# A two-helix minibinder against a PrcB family protein

How can two helices grip a surface made of strand edges, loops and acidic helical patches? Exposed backbone needs hydrogen-bond partners, nonpolar side chains need cover, and charged groups must be paid for the water they lose. This site, on a protease complex subunit PrcB family protein from Fulvivirga, presents all three problems.

Target: MKKLLASFALLLVLSGCSTDGDPQLETFTTAIEPIIIGQGNLYGNGEENISKQNLLINNVDDWNQIISKMNTVNTETDNFSETDIDFSTHQIIAIFDDIKSTGGYSLELNLTQESQRIVAEITSQAFEGAAITVITQPYLIVSIPQSDLPVVFQ

Starting binder, 68 residues: DLREIILQIVFELDRLINRIQNRTLRYLPRRGAPPEIYRDVRRIFFDIQQILDEIAIQLLRIADRLDQ

Folding the sequences together gives this model.
């Protein structure tokens, strides 16, 4: 299995030294493309006991605890692209939404590295039209390289 | 009963679709590729799941009619 590489975005930022006739004030920002670990919904009617929260996970013990909670009712982490994370090189961003009365919700995450922080912008998407009446809890879990910059959730 | 069978099938299909999406996005090459490709893949899977839900709603209506 091959890993996706995130480092190429930084090279493009460094090469952009000329601007057109209507430049924005230059802040050195670059998009981060995370490795998608899992996105989906918990179907345990809240029995996983996971509140709405945004987590930065940087060690195996905290990671295993989240995995254990997500697997309380169903084997949810069987859906993950990988579960064996090298926390010496990577960290996890885990987003859990509120419990919903229907399906049809999903989460999106947009990551931007700024000079002094990583901004994690979270948006919720919903089906247009009908959705099945089943209690769900949306989640999105991604891996990014370790960084000294703080992560700010928005 | 038929309603429970339909809901279980929908649940298993949703899990399969999410698994395929997660692995597709994990292995989708990104060597100079623009972010639009990742957005388009997510939209396709989102649309697939919406179609699945629409079908399931219709099947559940049939199941409910048979239980009358």
């Amino acid at each position: 299995m091959k890993k996706l590489l995130a480092s190429f975005a930084l090279l493009l930022v460094l090469s952009g030294c000329s601007t057109d006739g209507d430049p924005q004030l230059e802040t050195f920002t670059t998009a981060i493309e995370p490795i998608i670990i899992g996105q989906g919904n918990l179907y345990g009617n809240g029995e996983e006991n996971i509140s709405k929260q945004n987590l930065l996970i940087n060690n195996v013990d905290d990671w295993n605890q989240i995995i254990s909670k997500m697997n309380t009712v169903n084997t949810e982490t069987d859906n993950f692209s990988e579960t064996d994370i090298d926390f010496s090189t990577h960290q996890i961003i885990a987003i859990f939404d509120d419990i919903k009365s229907t399906g049809g919700y999903s989460l999106e995450l947009n990551l931007t590295q700024e000079s002094q922080r990583i901004v994690a912008e979270i948006t919720s998407q919903a089906f247009e039209g009908a959705a099945i009446t089943v209690i769900t809890q949306p989640y999105l879990i991604v891996s990014i390289p370790q960084s000294d910059l703080p992560v700010v959730f928005q | 009963d038929l309603r429970e069978i339909i809901l279980q099938i929908v649940f298993e299909l949703d899990r399969l679709i999410n698994r395929i999406q997660n692995r597709t996005l994990r292995y989708l090459p990104r060597r100079g590729a623009p972010p639009e490709i990742y957005r388009d893949v997510r939209r396709i899977f989102f649309d697939i799941q919406q179609i699945l839900d629409e079908i399931a709603i219709q099947l559940l209506r049939i199941a409910d009619r048979l239980d009358q």

All structures and binding effects here are computed, not measured. Each candidate is made from the baseline, the best design so far, and compared with it. Edits always refer to the binder.

## R to M at position 15, L to Y at 25, R to W at 26

Computed for these edits: much weaker binding. In the baseline's first helix, R15 hydrogen-bonds to target T75 and pairs with target E76, L25 rests on target I36, and R26 pairs with target E82. The replacements cannot form either salt bridge, but the model finds no reliable placement, so the cause stays open.

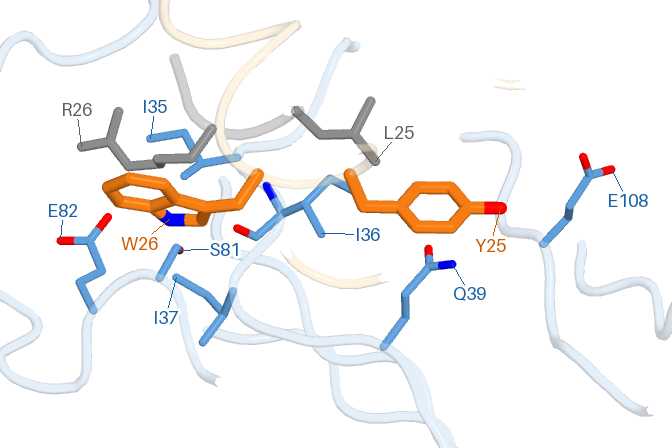
Edits at 25 and 26, laid onto the baseline pose near target I35, I36 and E82, with old side chains gray, new ones orange and target residues blue. Here and below, any dashes link polar atoms that lie close in one sampled model; the discussion ignores those that don't recur across predictions.

## D to H at position 53

The model suggests that this edit raises affinity, and it becomes part of the baseline. On the second helix, H53 keeps the aspartate's contacts with target F127 and I132, including a hydrogen bond to the I132 backbone, and adds target G103. A largely neutral ring probably suits these nonpolar surroundings better than a carboxylate, which is costly to strip of water.

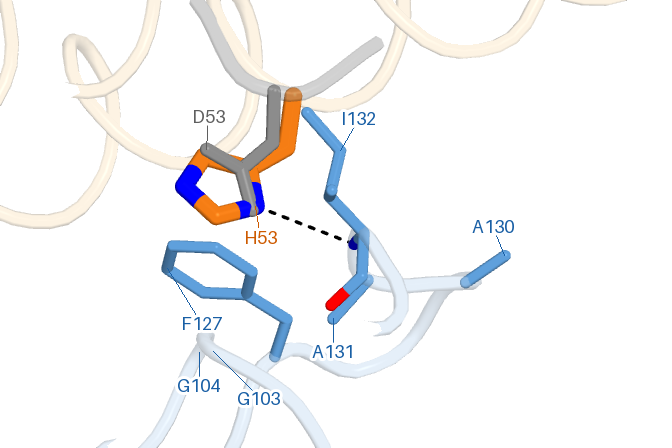
D to H at position 53, among target G103, F127 and I132.

## F to L at position 11, R to N at 15, R to E at 42, Q to S at 49

This candidate versus the baseline: predicted to be far weaker. It replaces F11, which lies against target Y43 and N74, R15, which pairs with target E76, and Q49, which meets target F127. R42 has no lasting contact. Without a dependable pose, the loss cannot be traced to one edit.

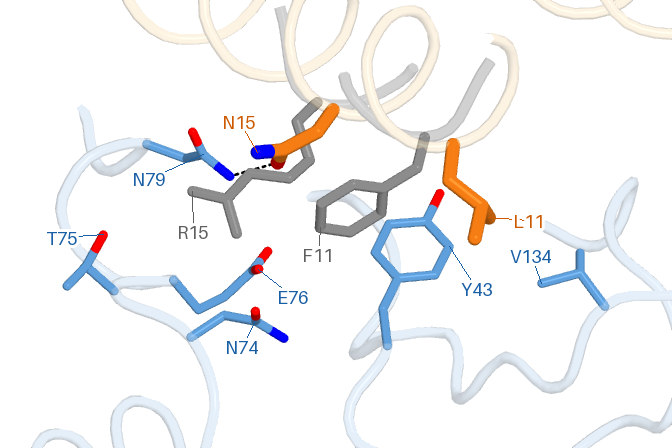
Edits at 11 and 15, near target Y43, N74 and E76.

## R to Y at position 15, F to Y at 46

Computed for this pair: much weaker binding. Tyrosine cannot reproduce the charge pairing at 15, and at 46 it adds a hydroxyl to a ring that lies against target A126 and F127. Either could be costly, and again no trustworthy complex emerges.

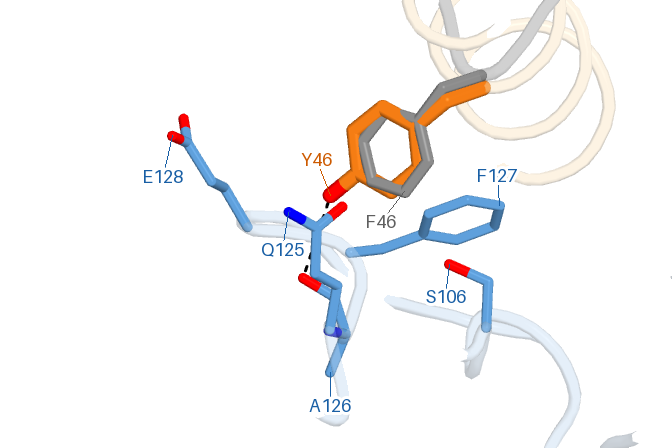
F to Y at position 46, beside target Q125, A126 and F127.

## F to I at position 11, N to D at 18, Q to N at 21, R to K at 23

The model suggests that these edits lower affinity. I11 keeps target Y43 but loses target N74, D18 gives up a hydrogen bond to target Q39, and K23 lets go of the target D78 backbone. N21 meets target F127 as the binder shifts, a movement that obscures each edit's share.

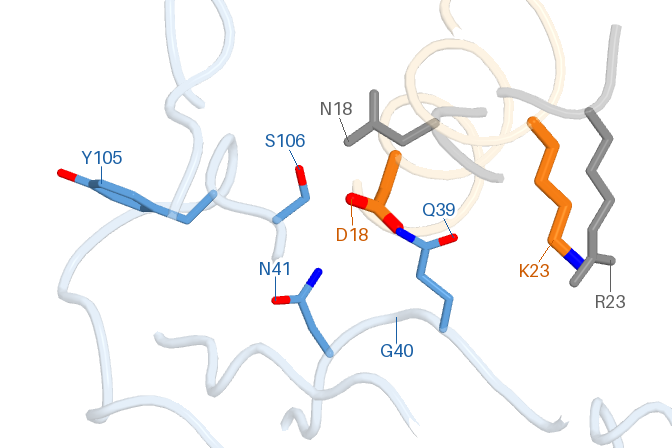
Edits at 18 and 23, with the old binder laid onto the new pose, near target Q39, N41 and Y105.

## D to E at position 14, R to K at 23, Y to R at 38, I to V at 57

This candidate versus the baseline: about equivalent in predicted affinity. E14 preserves the hydrogen bond to target Y43, and V57 still covers target A130 and A131. R38 gains a salt bridge to target E33 while K23 loses its backbone bond. These changes may cancel or may each matter little, and none is retained.

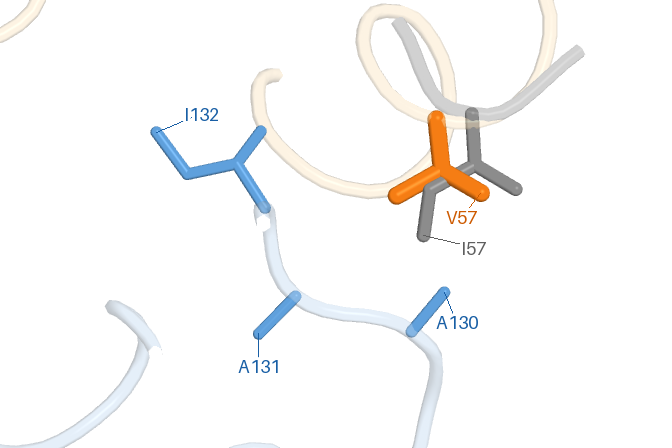
I to V at position 57, against target A130, A131 and I132.

## F to Y at position 11, L to P at 25

Computed for this pair: weaker binding. Y11 trades target N74 for V134, and P25 no longer reaches target I36. The binder shifts, and R15 loses its bond to the target T75 backbone. Proline lacks the amide hydrogen a helix needs, so local distortion is a plausible contributor.

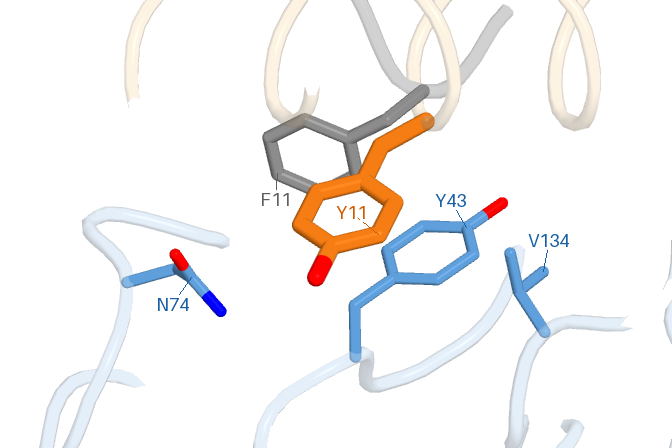
F to Y at position 11, near target Y43, N74 and V134.

## R to N at position 23, Q to N at 49

The model suggests that this pair leaves affinity far lower. N23 loses the bond to the target D78 backbone and only grazes target S81, while N49 still meets target F127. Lysine gave up the same bond in a candidate with no predicted penalty, so the contacts explain this drop poorly.

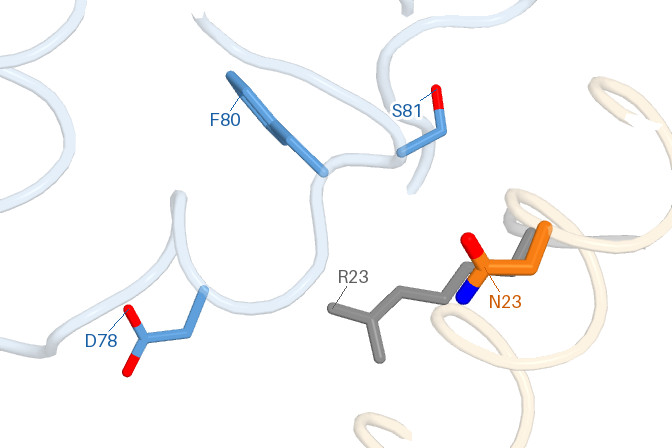
R to N at position 23, near target D78, F80 and S81.

## F to I at position 11, F to W at 46

This pair versus the baseline: predicted to be far stronger, and both edits carry forward. I11 sits against target Y43 and V134, and R15 now packs along target Y43 and N74. W46 extends coverage from target A126 and F127 to S106 and Q125. The broader ring and the repacking around position 11 may both improve the fit.

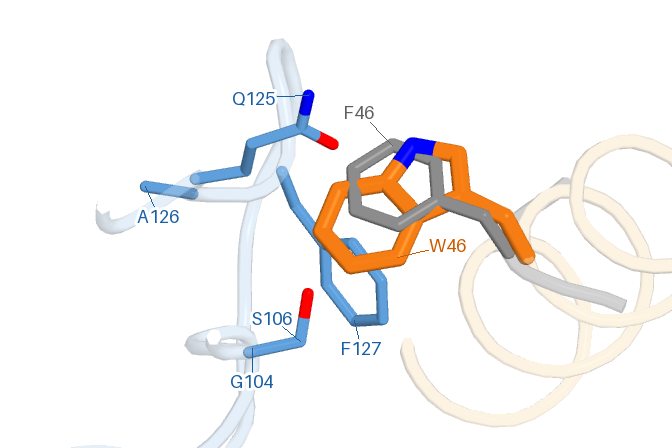
F to W at position 46, over target S106, Q125, A126 and F127.

## N to V at position 18, R to K at 19, N to Q at 22, L to V at 25

Computed for these edits: much weaker binding. V18 cannot hydrogen-bond to target Q39, K19 loses bonds to target D78 and N79, and V25 falls short of target I36. N22 bridges the backbones of target Q39 and N79, whereas the longer Q22 holds only Q39. Together the edits dismantle much of a polar network, which likely explains the loss.

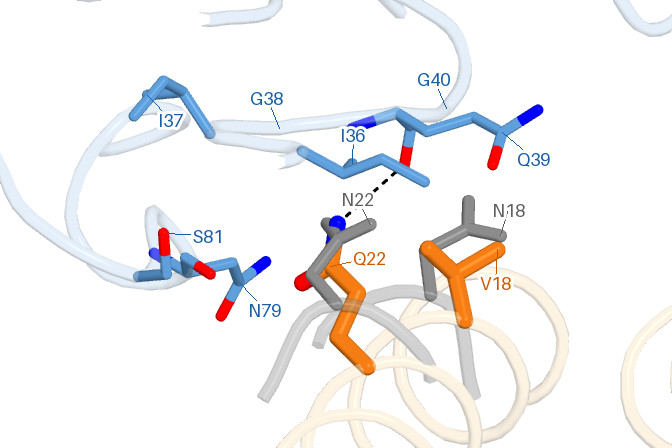
Edits at 18 and 22, facing target G38, Q39 and N79.

## L to T at position 7, V to T at 10, Y to R at 38

The model suggests that these edits leave affinity higher, and all three enter the baseline. T7 still only brushes target V134, and T10 retains valine's contact with target I132. R38 forms a salt bridge with target E33, which binder P35 now also touches. That bridge may help, although it appeared earlier without a net gain.

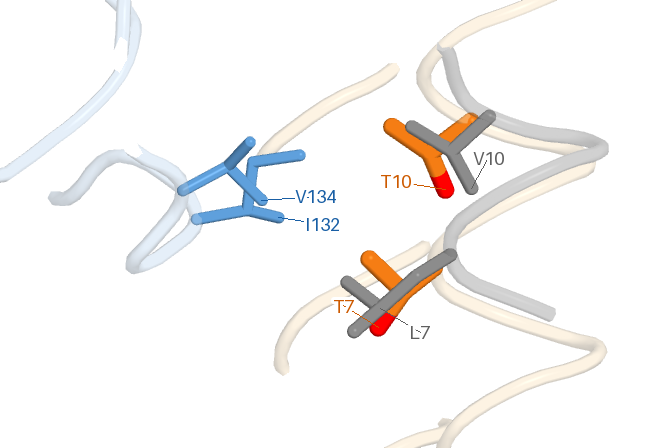
Edits at 7 and 10, near target I132 and V134.

## R to K at position 19, Q to M at 21, I to M at 57

This candidate versus the baseline: roughly equivalent in the model, so it is set aside. K19 stays against target N79 without arginine's hydrogen bonds, M21 leans on target Q39, and M57 adds target I132. Binder N18 loses its bond to Q39. Extra packing may offset the lost bonds, or those bonds may be dispensable.

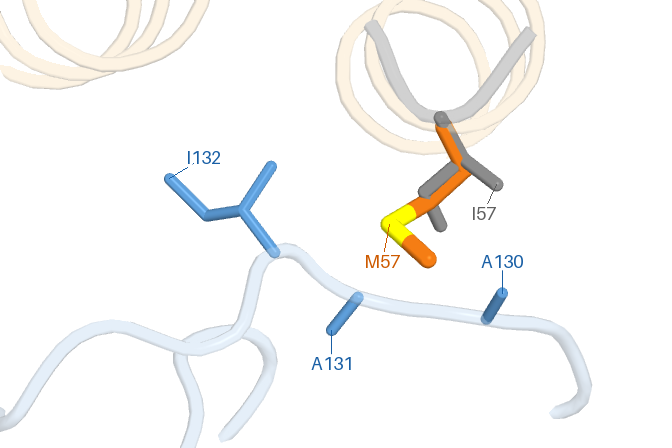
I to M at position 57, against target A130, A131 and I132.

## R to K at position 15, R to N at 26, H to L at 53, I to Q at 57

Computed for these edits: much weaker binding. K15 keeps its charge yet loses the salt bridge to target E76, and N26 loses the one to target E82. L53 retains only packing on target I132, without histidine's backbone bond. New bonds from N26 and Q57 to the backbones of target I36 and A131 apparently cannot compensate.

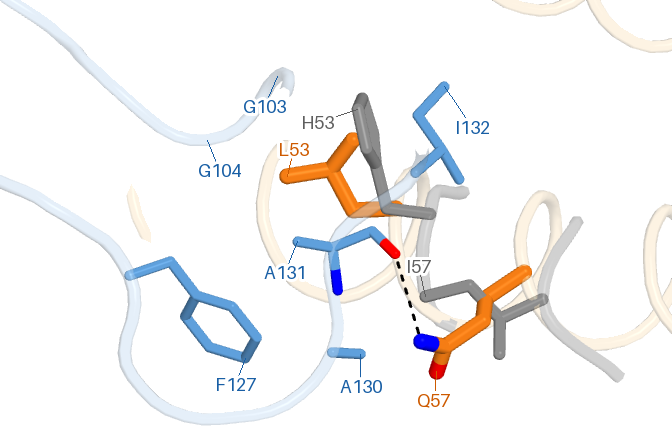
Edits at 53 and 57, near target G103, F127, A131 and I132.

## D to S at position 14, R to F at 19, N to F at 22, Q to K at 50

The model suggests that these edits leave affinity far lower. All four remove hydrogen bonds to the target: from 14 to Y43, from 19 to D78 and N79, from 22 to the Q39 and N79 backbones, and from 50 to the E128 backbone. Both phenylalanines find packing, but probably at the price of covering polar groups they cannot satisfy.

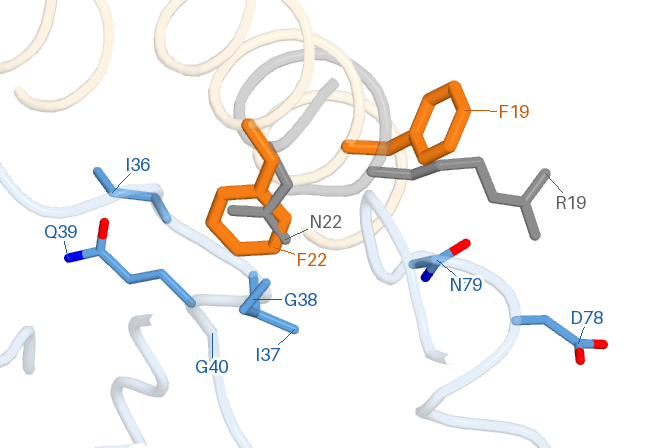
Edits at 19 and 22, facing target I36, Q39 and N79.

## R to L at position 15

This edit versus the baseline: predicted to be weaker. Leucine keeps the contact with target Y43 but loses target N74 and the salt bridge to target E76. This isolated edit suggests that arginine serves twice, with a long chain for packing and a charged tip for pairing.

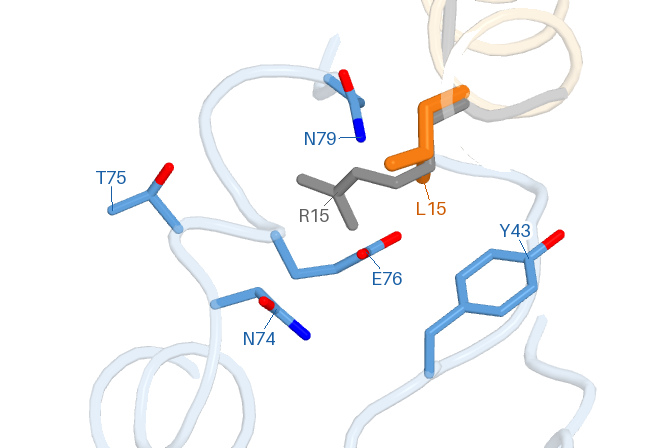
R to L at position 15, near target Y43, N74 and E76.

## N to T at position 18, W to F at 46, Q to K at 50

Computed for these edits: essentially unaltered binding, so the baseline stands. T18 loses its bond to target Q39, whose backbone binder Q21 now engages. K50 keeps target F127 but releases the E128 backbone. F46 still covers target S106, Q125 and F127, which cautions against crediting tryptophan alone for the earlier large gain.

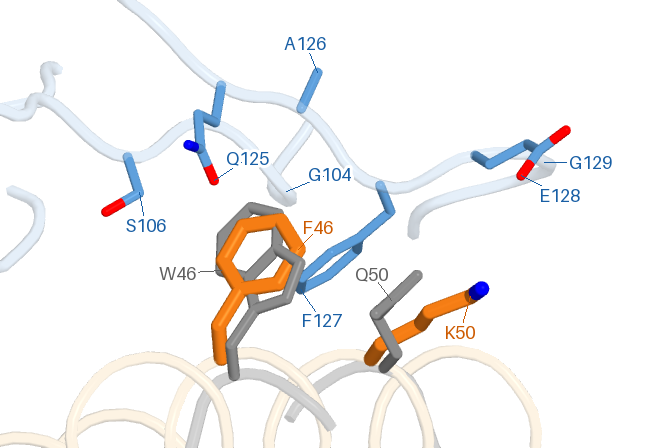
Edits at 46 and 50, near target S106, Q125, F127 and E128.

## R to Y at position 26

The model suggests that this edit leaves affinity about where it was, and it is not adopted. Tyrosine keeps the packing on target I35 and S81 and replaces the salt bridge to target E82 with a hydrogen bond and packing. Positive charge therefore seems optional here.

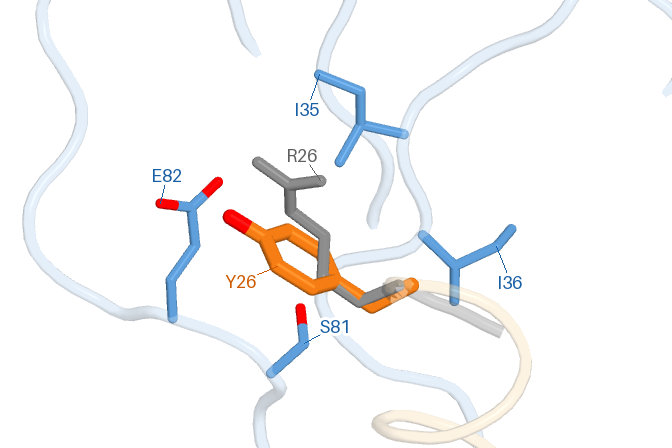
R to Y at position 26, among target I35, S81 and E82.

## R to K at position 23, L to D at 25, R to Y at 26, P to A at 29

This candidate versus the baseline: predicted to be stronger, and it becomes the baseline. K23 bonds to the backbone of target F80 instead of D78, and Y26 packs on target I35, S81 and E82. D25 largely withdraws from target I36, which binder R42 now contacts, while R38 trades its salt bridge for the target P34 backbone. A29 only skims target I35, but removing proline may relax the helix. Since tyrosine alone makes little difference, the gain presumably needs at least one other edit.

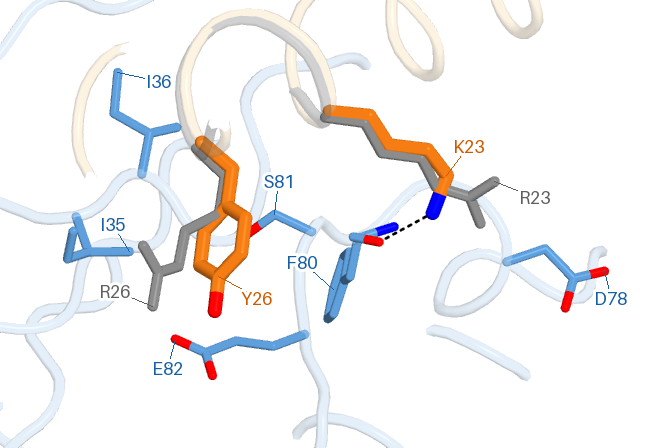
Edits at 23 and 26, near target I35, F80, S81 and E82.

## R to H at position 15, R to K at 38, R to E at 43, I to V at 57

Computed for these edits: weaker binding. H15 hydrogen-bonds to target E76 and N79 but forfeits the salt bridge. K38 exchanges the target P34 backbone for a bridge to E33, E43 stays clear of the target, and V57 keeps target A130 and A131. The lost charge pair at 15 is a plausible cause, though binder K23, R42 and W46 also lose contacts.

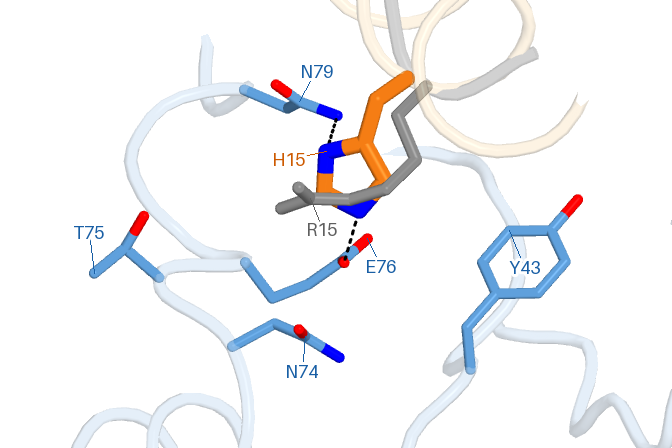
R to H at position 15, near target Y43, E76 and N79.

## What the predictions favor

The best design is the candidate that introduces K23, D25, Y26 and A29, on top of T7, T10, I11, R38, W46 and H53. It is predicted to bind far more strongly than the starting binder, with a confidently modelled interface.

Final binder: DLREIITQITIELDRLINRIQNKTDYYLARRGAPPEIRRDVRRIFWDIQQILHEIAIQLLRIADRLDQ

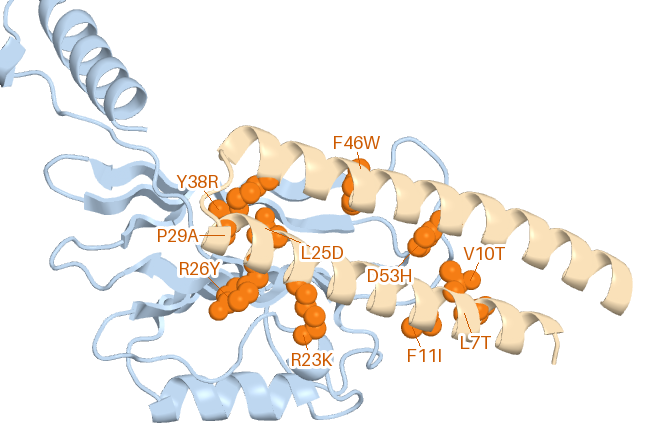
The final complex, with the target pale blue, the binder pale orange and side chains that differ from the start as orange spheres.

On the first helix, the predictions favor arginine at 15, lying along target Y43 and pairing with target E76. Every candidate that replaces it fares worse, though only leucine is tested alone. Beside it, they favor isoleucine at 11 against target Y43 and V134, and an acid at 14 to bond with Y43. Asparagine at 22 fits between the target Q39 and N79 backbones, and both candidates that enlarge it, among other edits, fare much worse.

On the second helix, they favor tryptophan or phenylalanine at 46 over target S106, Q125 and F127, and histidine at 53 to combine packing with a bond to the target I132 backbone. Position 57 accepts several nonpolar side chains against target A130 and A131, while position 26 on the first helix accepts arginine or tyrosine.

The changes to avoid are removing arginine at 15, stripping several hydrogen bonds from the region around target Q39 and N79 at once and, less certainly, placing proline within the first helix.